The starting design was a 63-residue minibinder whose two helices lay against a polyketide cyclase/dehydrase/lipid transport protein. All structures and binding outcomes described here came from computation rather than measurement.

Target sequence: METVEKSCEVNVPVNTAYNQWTQFEDFPKFMEGVKEVRQLDDTHLHWHAEIAGKDKEWDAQITEQIPDKRIAWRSTSGAPNGGVVTFHRIDDNTTRIMLQMDYEPEGVVENVGNAMGVFTRRVEGDLERFKEFIESRGQETGAWRGQVNQPGSIQQPRT

Starting binder: SEEEVEEILKELDEFEEKFFKSMEEYMEENPDEDAEELKKKFSLQFMIFLMFKIILFFNFVFN

In silico complex, binder last:
């Protein structure tokens, strides 16, 4: 079993983060390749997506759902995979979200391993890109000019 | 199937570009919305997008 695990801190209360994550049918609004996520019942979801000319539909089952703490799922059809998102309160307005996806590589270990490495680096870059995007918007009205903590890298805002 | 993986990765990158574009368009259409509320909304939506990117990658690469 192989695992992709990424985390990020977001400036929302933990209940806000969890509640948004339960709105599965809204997800296509954010992701072009996802045509539909339909909640069939409290624990079953149907996915329809199209990427690179391939059209796939699969079902997933929510296997754990603990308010403000975690949502776990696994595929019930198609390729075996599963994942969990966990929510960790840092303070009243800050939550750490951890995404963990598990999969079973079969048959094409070297090709899958290489693709996973490339994908993992892209996800890390996506997190950095988003951090820069959201911080630039928050700084438009009040430029942050201070030195942060550690000296090895000096503060970078203009002075 | 390395070719298929590369096509999937490329299209996922294009989806990401559109995600960021949609955030910029939302801000242009809602200039009065509080900046802190926008950060909260976008941060949460981005983590959901990231989960979907991972889910799609797995279901299209390992199926």
């Amino acid at each position: 079993m192989e695992t992709v695990e990424k985390s990020c801190e977001v400036n929302v209360p933990v209940n806000t983060a969890y509640n948004q994550w339960t709105q599965f049918e809204d997800f296509p609004k954010f992701m072009e390749g996802v045509k539909e996520v339909r909640q069939l019942d409290d624990t079953h979801l149907h996915w329809h997506a199209e990427i690179a000319g391939k059209d796939k539909e699969w079902d997933a089952q929510i296997t754990e759902q603990i308010p403000d703490k975690r949502i776990a799922w696994r595929s019930t059809s198609g390729a075996p995979n599963g994942g969990v998102v966990t929510f960790h309160r840092i303070d009243d307005n800050t939550t750490r979200i951890m995404l963990q996806m598990d999969y079973e590589p079969e048959g094409v270990v070297e090709n899958v391993g290489n693709a996973m490495g490339v994908f993992t680096r892209r996800v890390e870059g996506d997190l950095e890109r988003f951090k820069e995007f959201i911080e630039s918007r928050g700084q438009e009205t009040g430029a942050w000019r201070g030195q942060v903590n550690q000296p090895g890298s000096i503060q970078q805002p203009r002075t | 199937s390395e070719e298929e993986v590369e096509e999937i990765l490329k299209e996922l990158d294009e989806f990401e570009e559109k995600f960021f574009k949609s955030m910029e368009e939302y801000m242009e259409e809602n200039p009065d919305e509080d900046a802190e509320e926008l950060k909260k909304k976008f941060s949460l939506q981005f983590m959901i997008f990231l989960m979907f990117k991972i889910i799609l990658f797995f279901n299209f690469v390992f199926n």

Helix 2 ran through a hydrophobic groove lined by target W21, F27, W47, W58 and W73. Helix 1 lay alongside it, covering target I51 and F133 and forming salt bridges with target K54, R122 and R129. Each mutant was compared with the parent sequence, the best design up to that point.

K18A/I48F was predicted to be tolerated, and the parent sequence was kept. Alanine gave up the salt bridge to target E32, while phenylalanine retained the packing on target W21 and F27, suggesting that neither original side chain was essential.

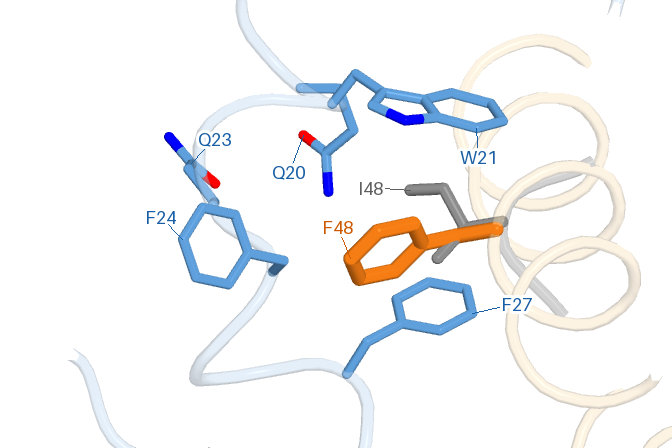
I48F beside target Q20, W21 and F27, with the old side chain in gray, the new one in orange and target residues in blue. Only one of the repeated predictions is pictured each time, with dashes for its possible hydrogen bonds; only those that persist from model to model count as bonds in the text.

K40N improved predicted binding and was carried forward. Lysine had only rested against target V12, whereas asparagine also packed on target N11 and hydrogen-bonded to its backbone. A short amide probably suited this loop because it could reach the main chain with little loss of flexibility.

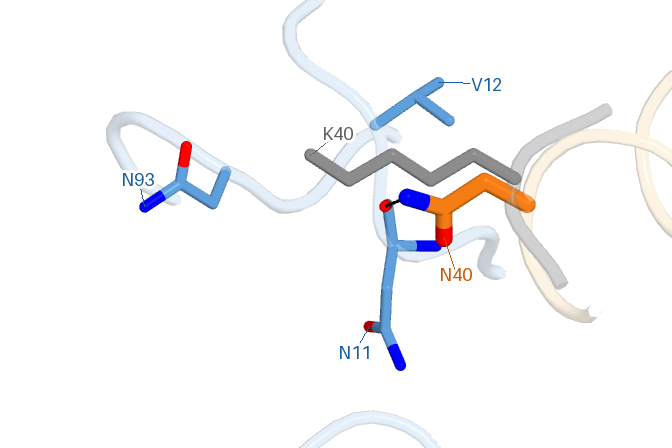
K40N with target N11 and V12.

E11F/F58L/F62A was predicted to be damaging and was discarded. Binder position 11 lost its hydrogen bond to the backbone of target A52. Leucine at 58 preserved much of the old packing, but alanine at 62 no longer reached target Y103, V112 or M116. Either loss could have contributed.

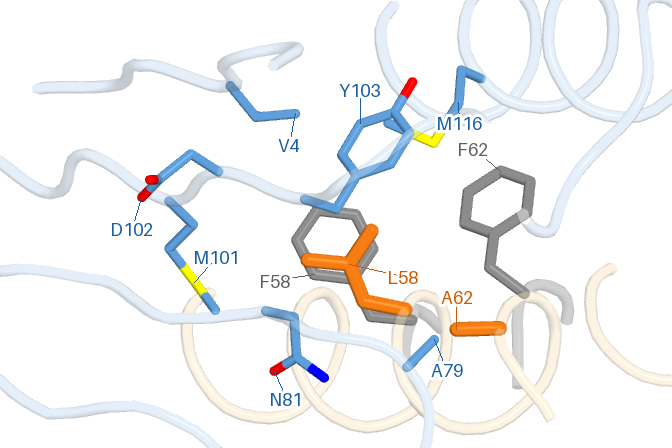
F58L and F62A near target M101, Y103 and M116.

With K39E/F60M, predicted affinity fell. Glutamate still lay against target I134, but methionine kept only I51 and K56 from a target pocket that also included A49, K54 and W58. A flexible chain probably filled this site less well than a ring, although the charge reversal was not tested separately.

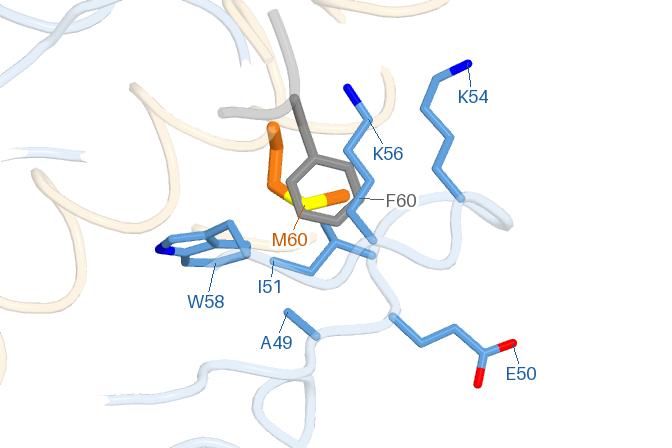
F60M among target A49, I51, K54, K56 and W58.

E36L/K39T left predicted binding unchanged and was not adopted. Binder position 36 only grazed target N11 in either form, and threonine took over the packing on target I134, which apparently required no positive charge.

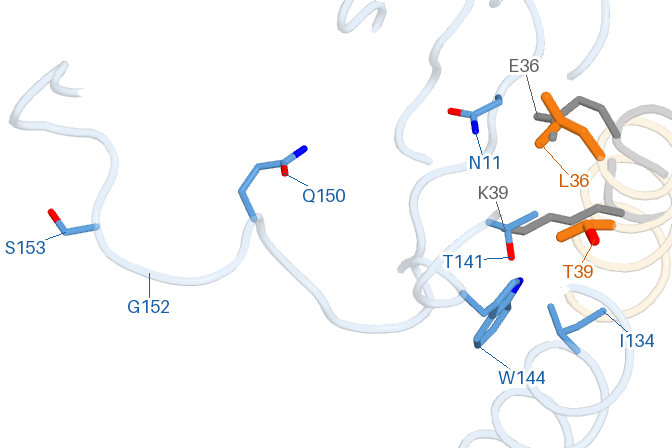
K39T and E36L near target N11 and I134.

E6D was predicted to be tolerated, leaving the parent sequence in place. Shortening the acid removed a marginal contact with target R122 that seemed to contribute little.

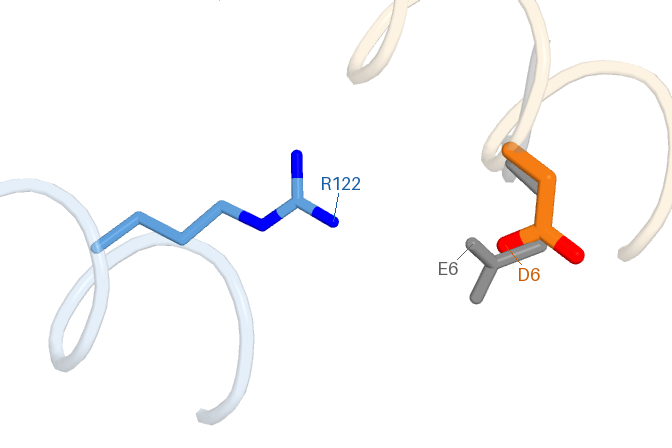
E6D and target R122.

L9K/F46Y/L56G produced a large predicted loss and was rejected. No reliable pose emerged, so the new contacts were unknown. The changes put a charge where leucine had met target F119 and R122, added a hydroxyl near target L127 and F130, and removed the side chain covering target M31, V34, I51 and W58. Glycine may also have destabilized the helix.

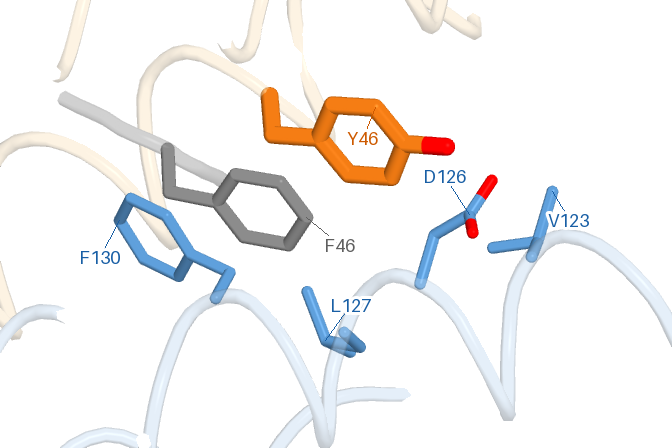
F46Y with target D126, L127 and F130.

Predicted binding was unchanged by K10Y/F19E/M27Q, and the parent sequence stood. Binder positions 10 and 19 were peripheral in this model. Glutamine at 27 traded packing on target F133 for a hydrogen bond to target R137, plausibly an even exchange.

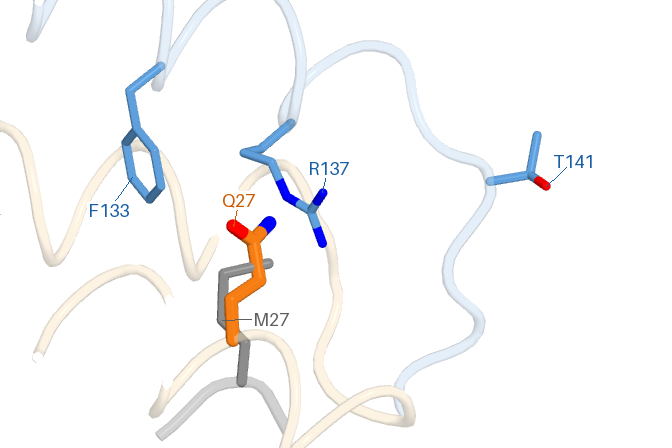
M27Q near target F133 and R137.

S43T/I48R was predicted to be advantageous and became the parent sequence. Threonine, with its extra methyl group, added target C8 to the existing contacts with V10 and F130. Arginine still packed on target W21 and F27 and also hydrogen-bonded to the backbone of target Q20 and Q23. Its long stem and polar tip may have suited this mixed surface, but the two changes were not separated.

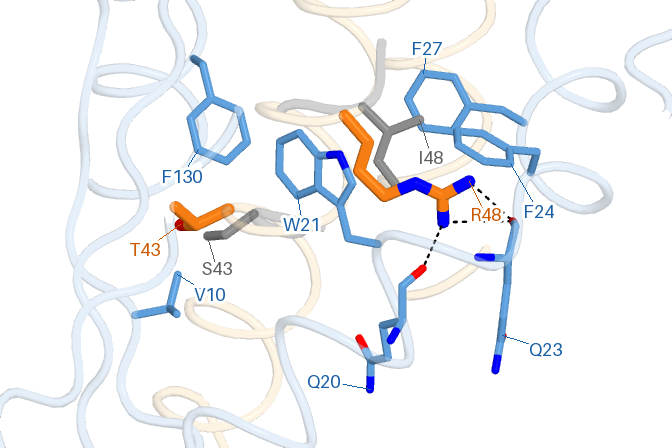
I48R and S43T with target V10, Q20, W21, Q23, F27 and F130.

E16H/R48Y/L56V was predicted to diminish binding sharply and was discarded. Histidine lost the salt bridge to target R129, and tyrosine lost the arginine's backbone hydrogen bonds. Valine reached only target I51, where leucine had also covered M31, V34, W47 and W58. Since a ring at 48 had been tolerated earlier, the underfilled pocket at 56 was a likely contributor.

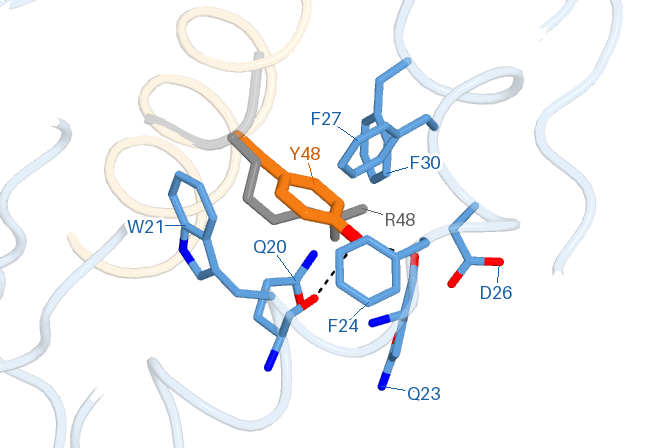
R48Y beside target Q20, W21, Q23 and F27.

F49Y/L56T reduced predicted binding. Tyrosine kept target M31 but lost F27, and threonine touched only target I51 and W58. Again, a shorter residue at 56 left hydrophobic surface uncovered, although the hydroxyl added at 49 may also have mattered.

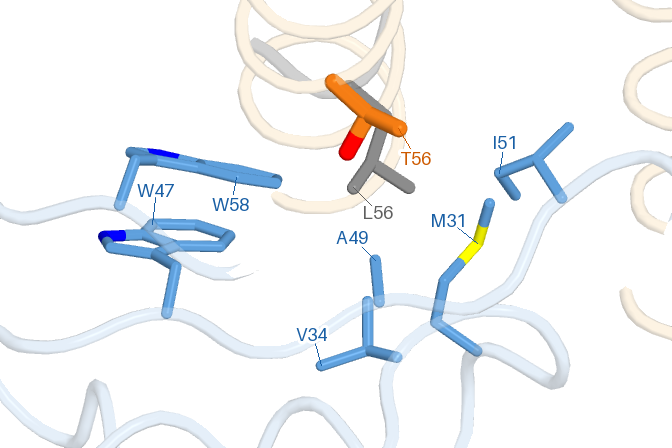
L56T among target M31, V34, W47, I51 and W58.

E4R/N63V brought neither a predicted gain nor a loss and was not retained. Arginine replaced a salt bridge to target K54 with a like-charge approach to K54 and K56, while valine lost hydrogen bonds to target K56 and A79. These polar contacts near the binder's ends appeared dispensable, perhaps because water competed for them.

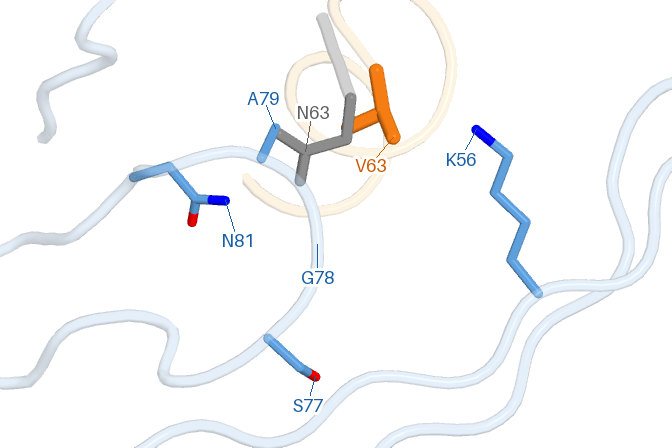
N63V near target K56, G78 and A79.

Predicted affinity fell with E11A/F20I. Alanine, like phenylalanine before it at 11, could not hydrogen-bond to the backbone of target A52. Isoleucine kept target F130 and F133 but lost R129, and the neighbouring salt bridge from binder E17 to that arginine also disappeared.

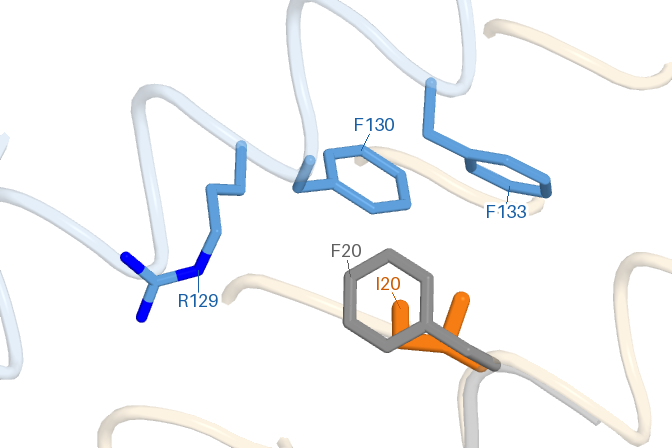
F20I with target R129, F130 and F133.

E17V/N59Y was predicted to be damaging, so the parent sequence remained. Valine abolished the salt bridge to target R129. Tyrosine preserved the contacts with target K56 and W58 and added S75, leaving the lost ion pair as the more visible explanation, though not an isolated one.

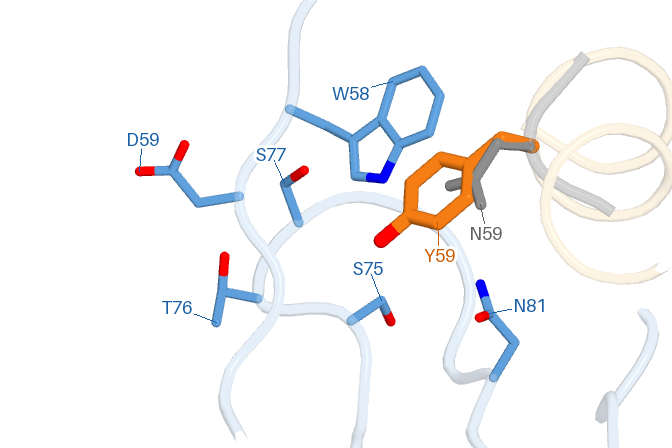
N59Y near target W58 and S75.

K18R/M51Q/F52I/I54F was predicted to boost binding and was carried forward. Arginine maintained the salt bridge to target E32. Glutamine still met target W21, W73 and L99, and isoleucine still met F27, M31 and W47, though they lost M101 and F24, respectively. Phenylalanine at 54 exchanged target V4 for M116 while keeping M101 and F119. Redistributing bulk along the helix may have improved its fit, but no single change could be credited.

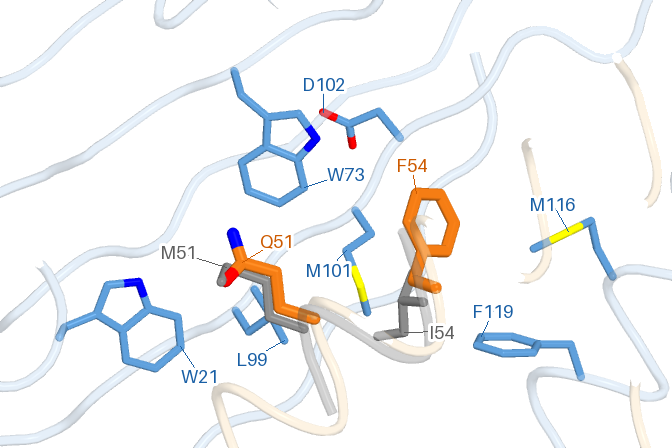
M51Q and I54F with target W21, W73, L99, M101, M116 and F119.

F19Y gave a predicted loss and was rejected. Both rings packed on target F30, although binder F15 lost contact with target I51. The contacts offered no clear explanation, particularly as glutamate at 19 had been tolerated in an earlier mutant.

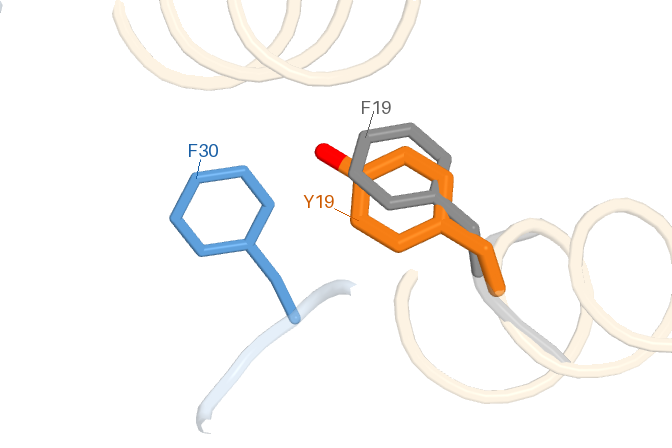
F19Y and target F30.

Predicted affinity rose with E17D/M27A/F46R, which became the parent sequence. Aspartate preserved the salt bridge to target R129, while alanine largely withdrew from target F133 and R137. Arginine packed on target L127 and F130, presumably through its aliphatic stem, but formed no salt bridge with nearby D126. Binder L9 and F19 gained contacts with target F119 and F130, respectively, so a subtle repositioning may have helped.

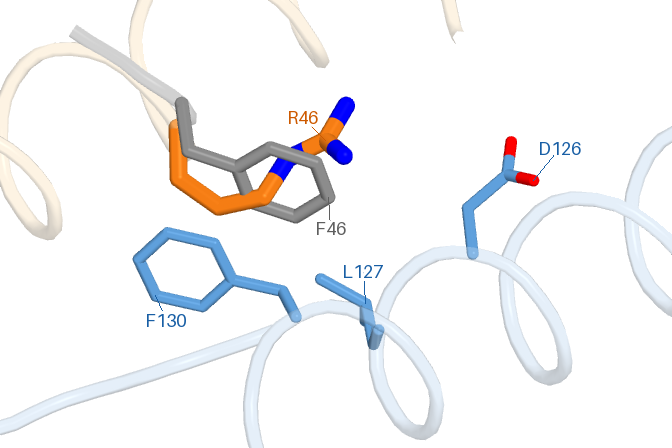
F46R with target D126, L127 and F130.

L44M caused a large reduction in predicted binding and was discarded. Methionine kept target A17, Q20 and I97 and even added V10 and V12, but binder R18, F19 and Q45 lost packing elsewhere. The longer, unbranched chain may have disturbed how the helices sat; additional contacts did not guarantee a better fit.

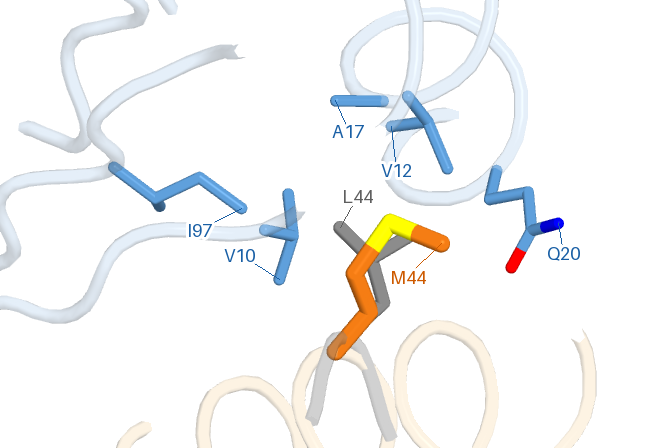
L44M among target V10, V12, A17, Q20 and I97.

L9F/F15Y/D34E was predicted to diminish binding and was not kept. Both new rings retained their predecessors' partners, tyrosine added a hydrogen bond to the backbone of target G33, and binder position 34 stayed clear of the target. Binder V5 lost target A115, possibly through crowding at 9, but the contacts otherwise explained little.

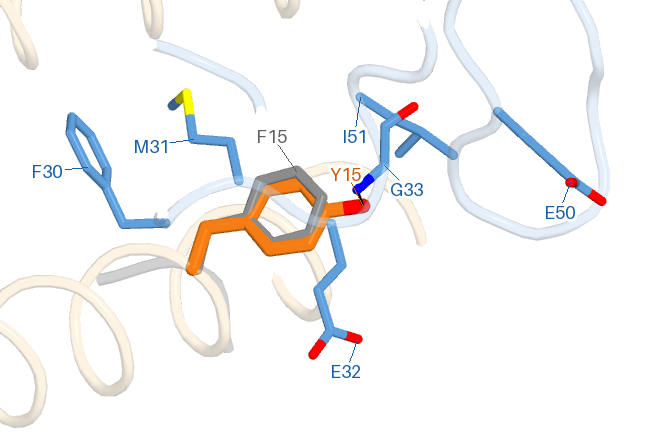
F15Y near target M31, G33 and I51.

The best design overall combined K40N, S43T/I48R, K18R/M51Q/F52I/I54F and E17D/M27A/F46R. Its predicted binding was greatly improved over the start, and its interface was modelled with confidence.

Final binder: SEEEVEEILKELDEFEDRFFKSMEEYAEENPDEDAEELKNKFTLQRMRFLQIKFILFFNFVFN

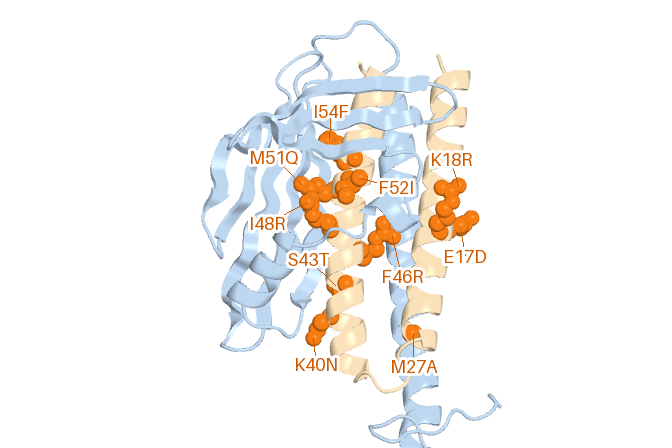
The final complex, with the target in pale blue, the binder in pale orange and side chains differing from the start as orange spheres.

Taken together, the predictions favored a binder whose second helix filled the target groove with closely fitted hydrophobic side chains: leucine at 44 and 56 and phenylalanine at 60, supported by I52 and F54. On helix 1 they favored L9, F15, F19 and F20, glutamate at 11 for the backbone of target A52, and an acid at 17 for target R129. Polar residues were favored where they could bond to the target backbone, as with asparagine at 40, or also pack on aromatic surfaces, as with arginine at 46 and 48 and glutamine at 51. Binder positions 4, 6, 10, 18, 27, 36 and 63 appeared permissive.

The clearest changes to avoid were methionine at 44 and tyrosine at 19, each predicted to be damaging on its own. With less certainty, because they were tested only in combination, the predictions also disfavored shortening the side chain at 56, removing the rings at 20, 60 or 62, and replacing the acids at 11 and 17 with nonpolar residues.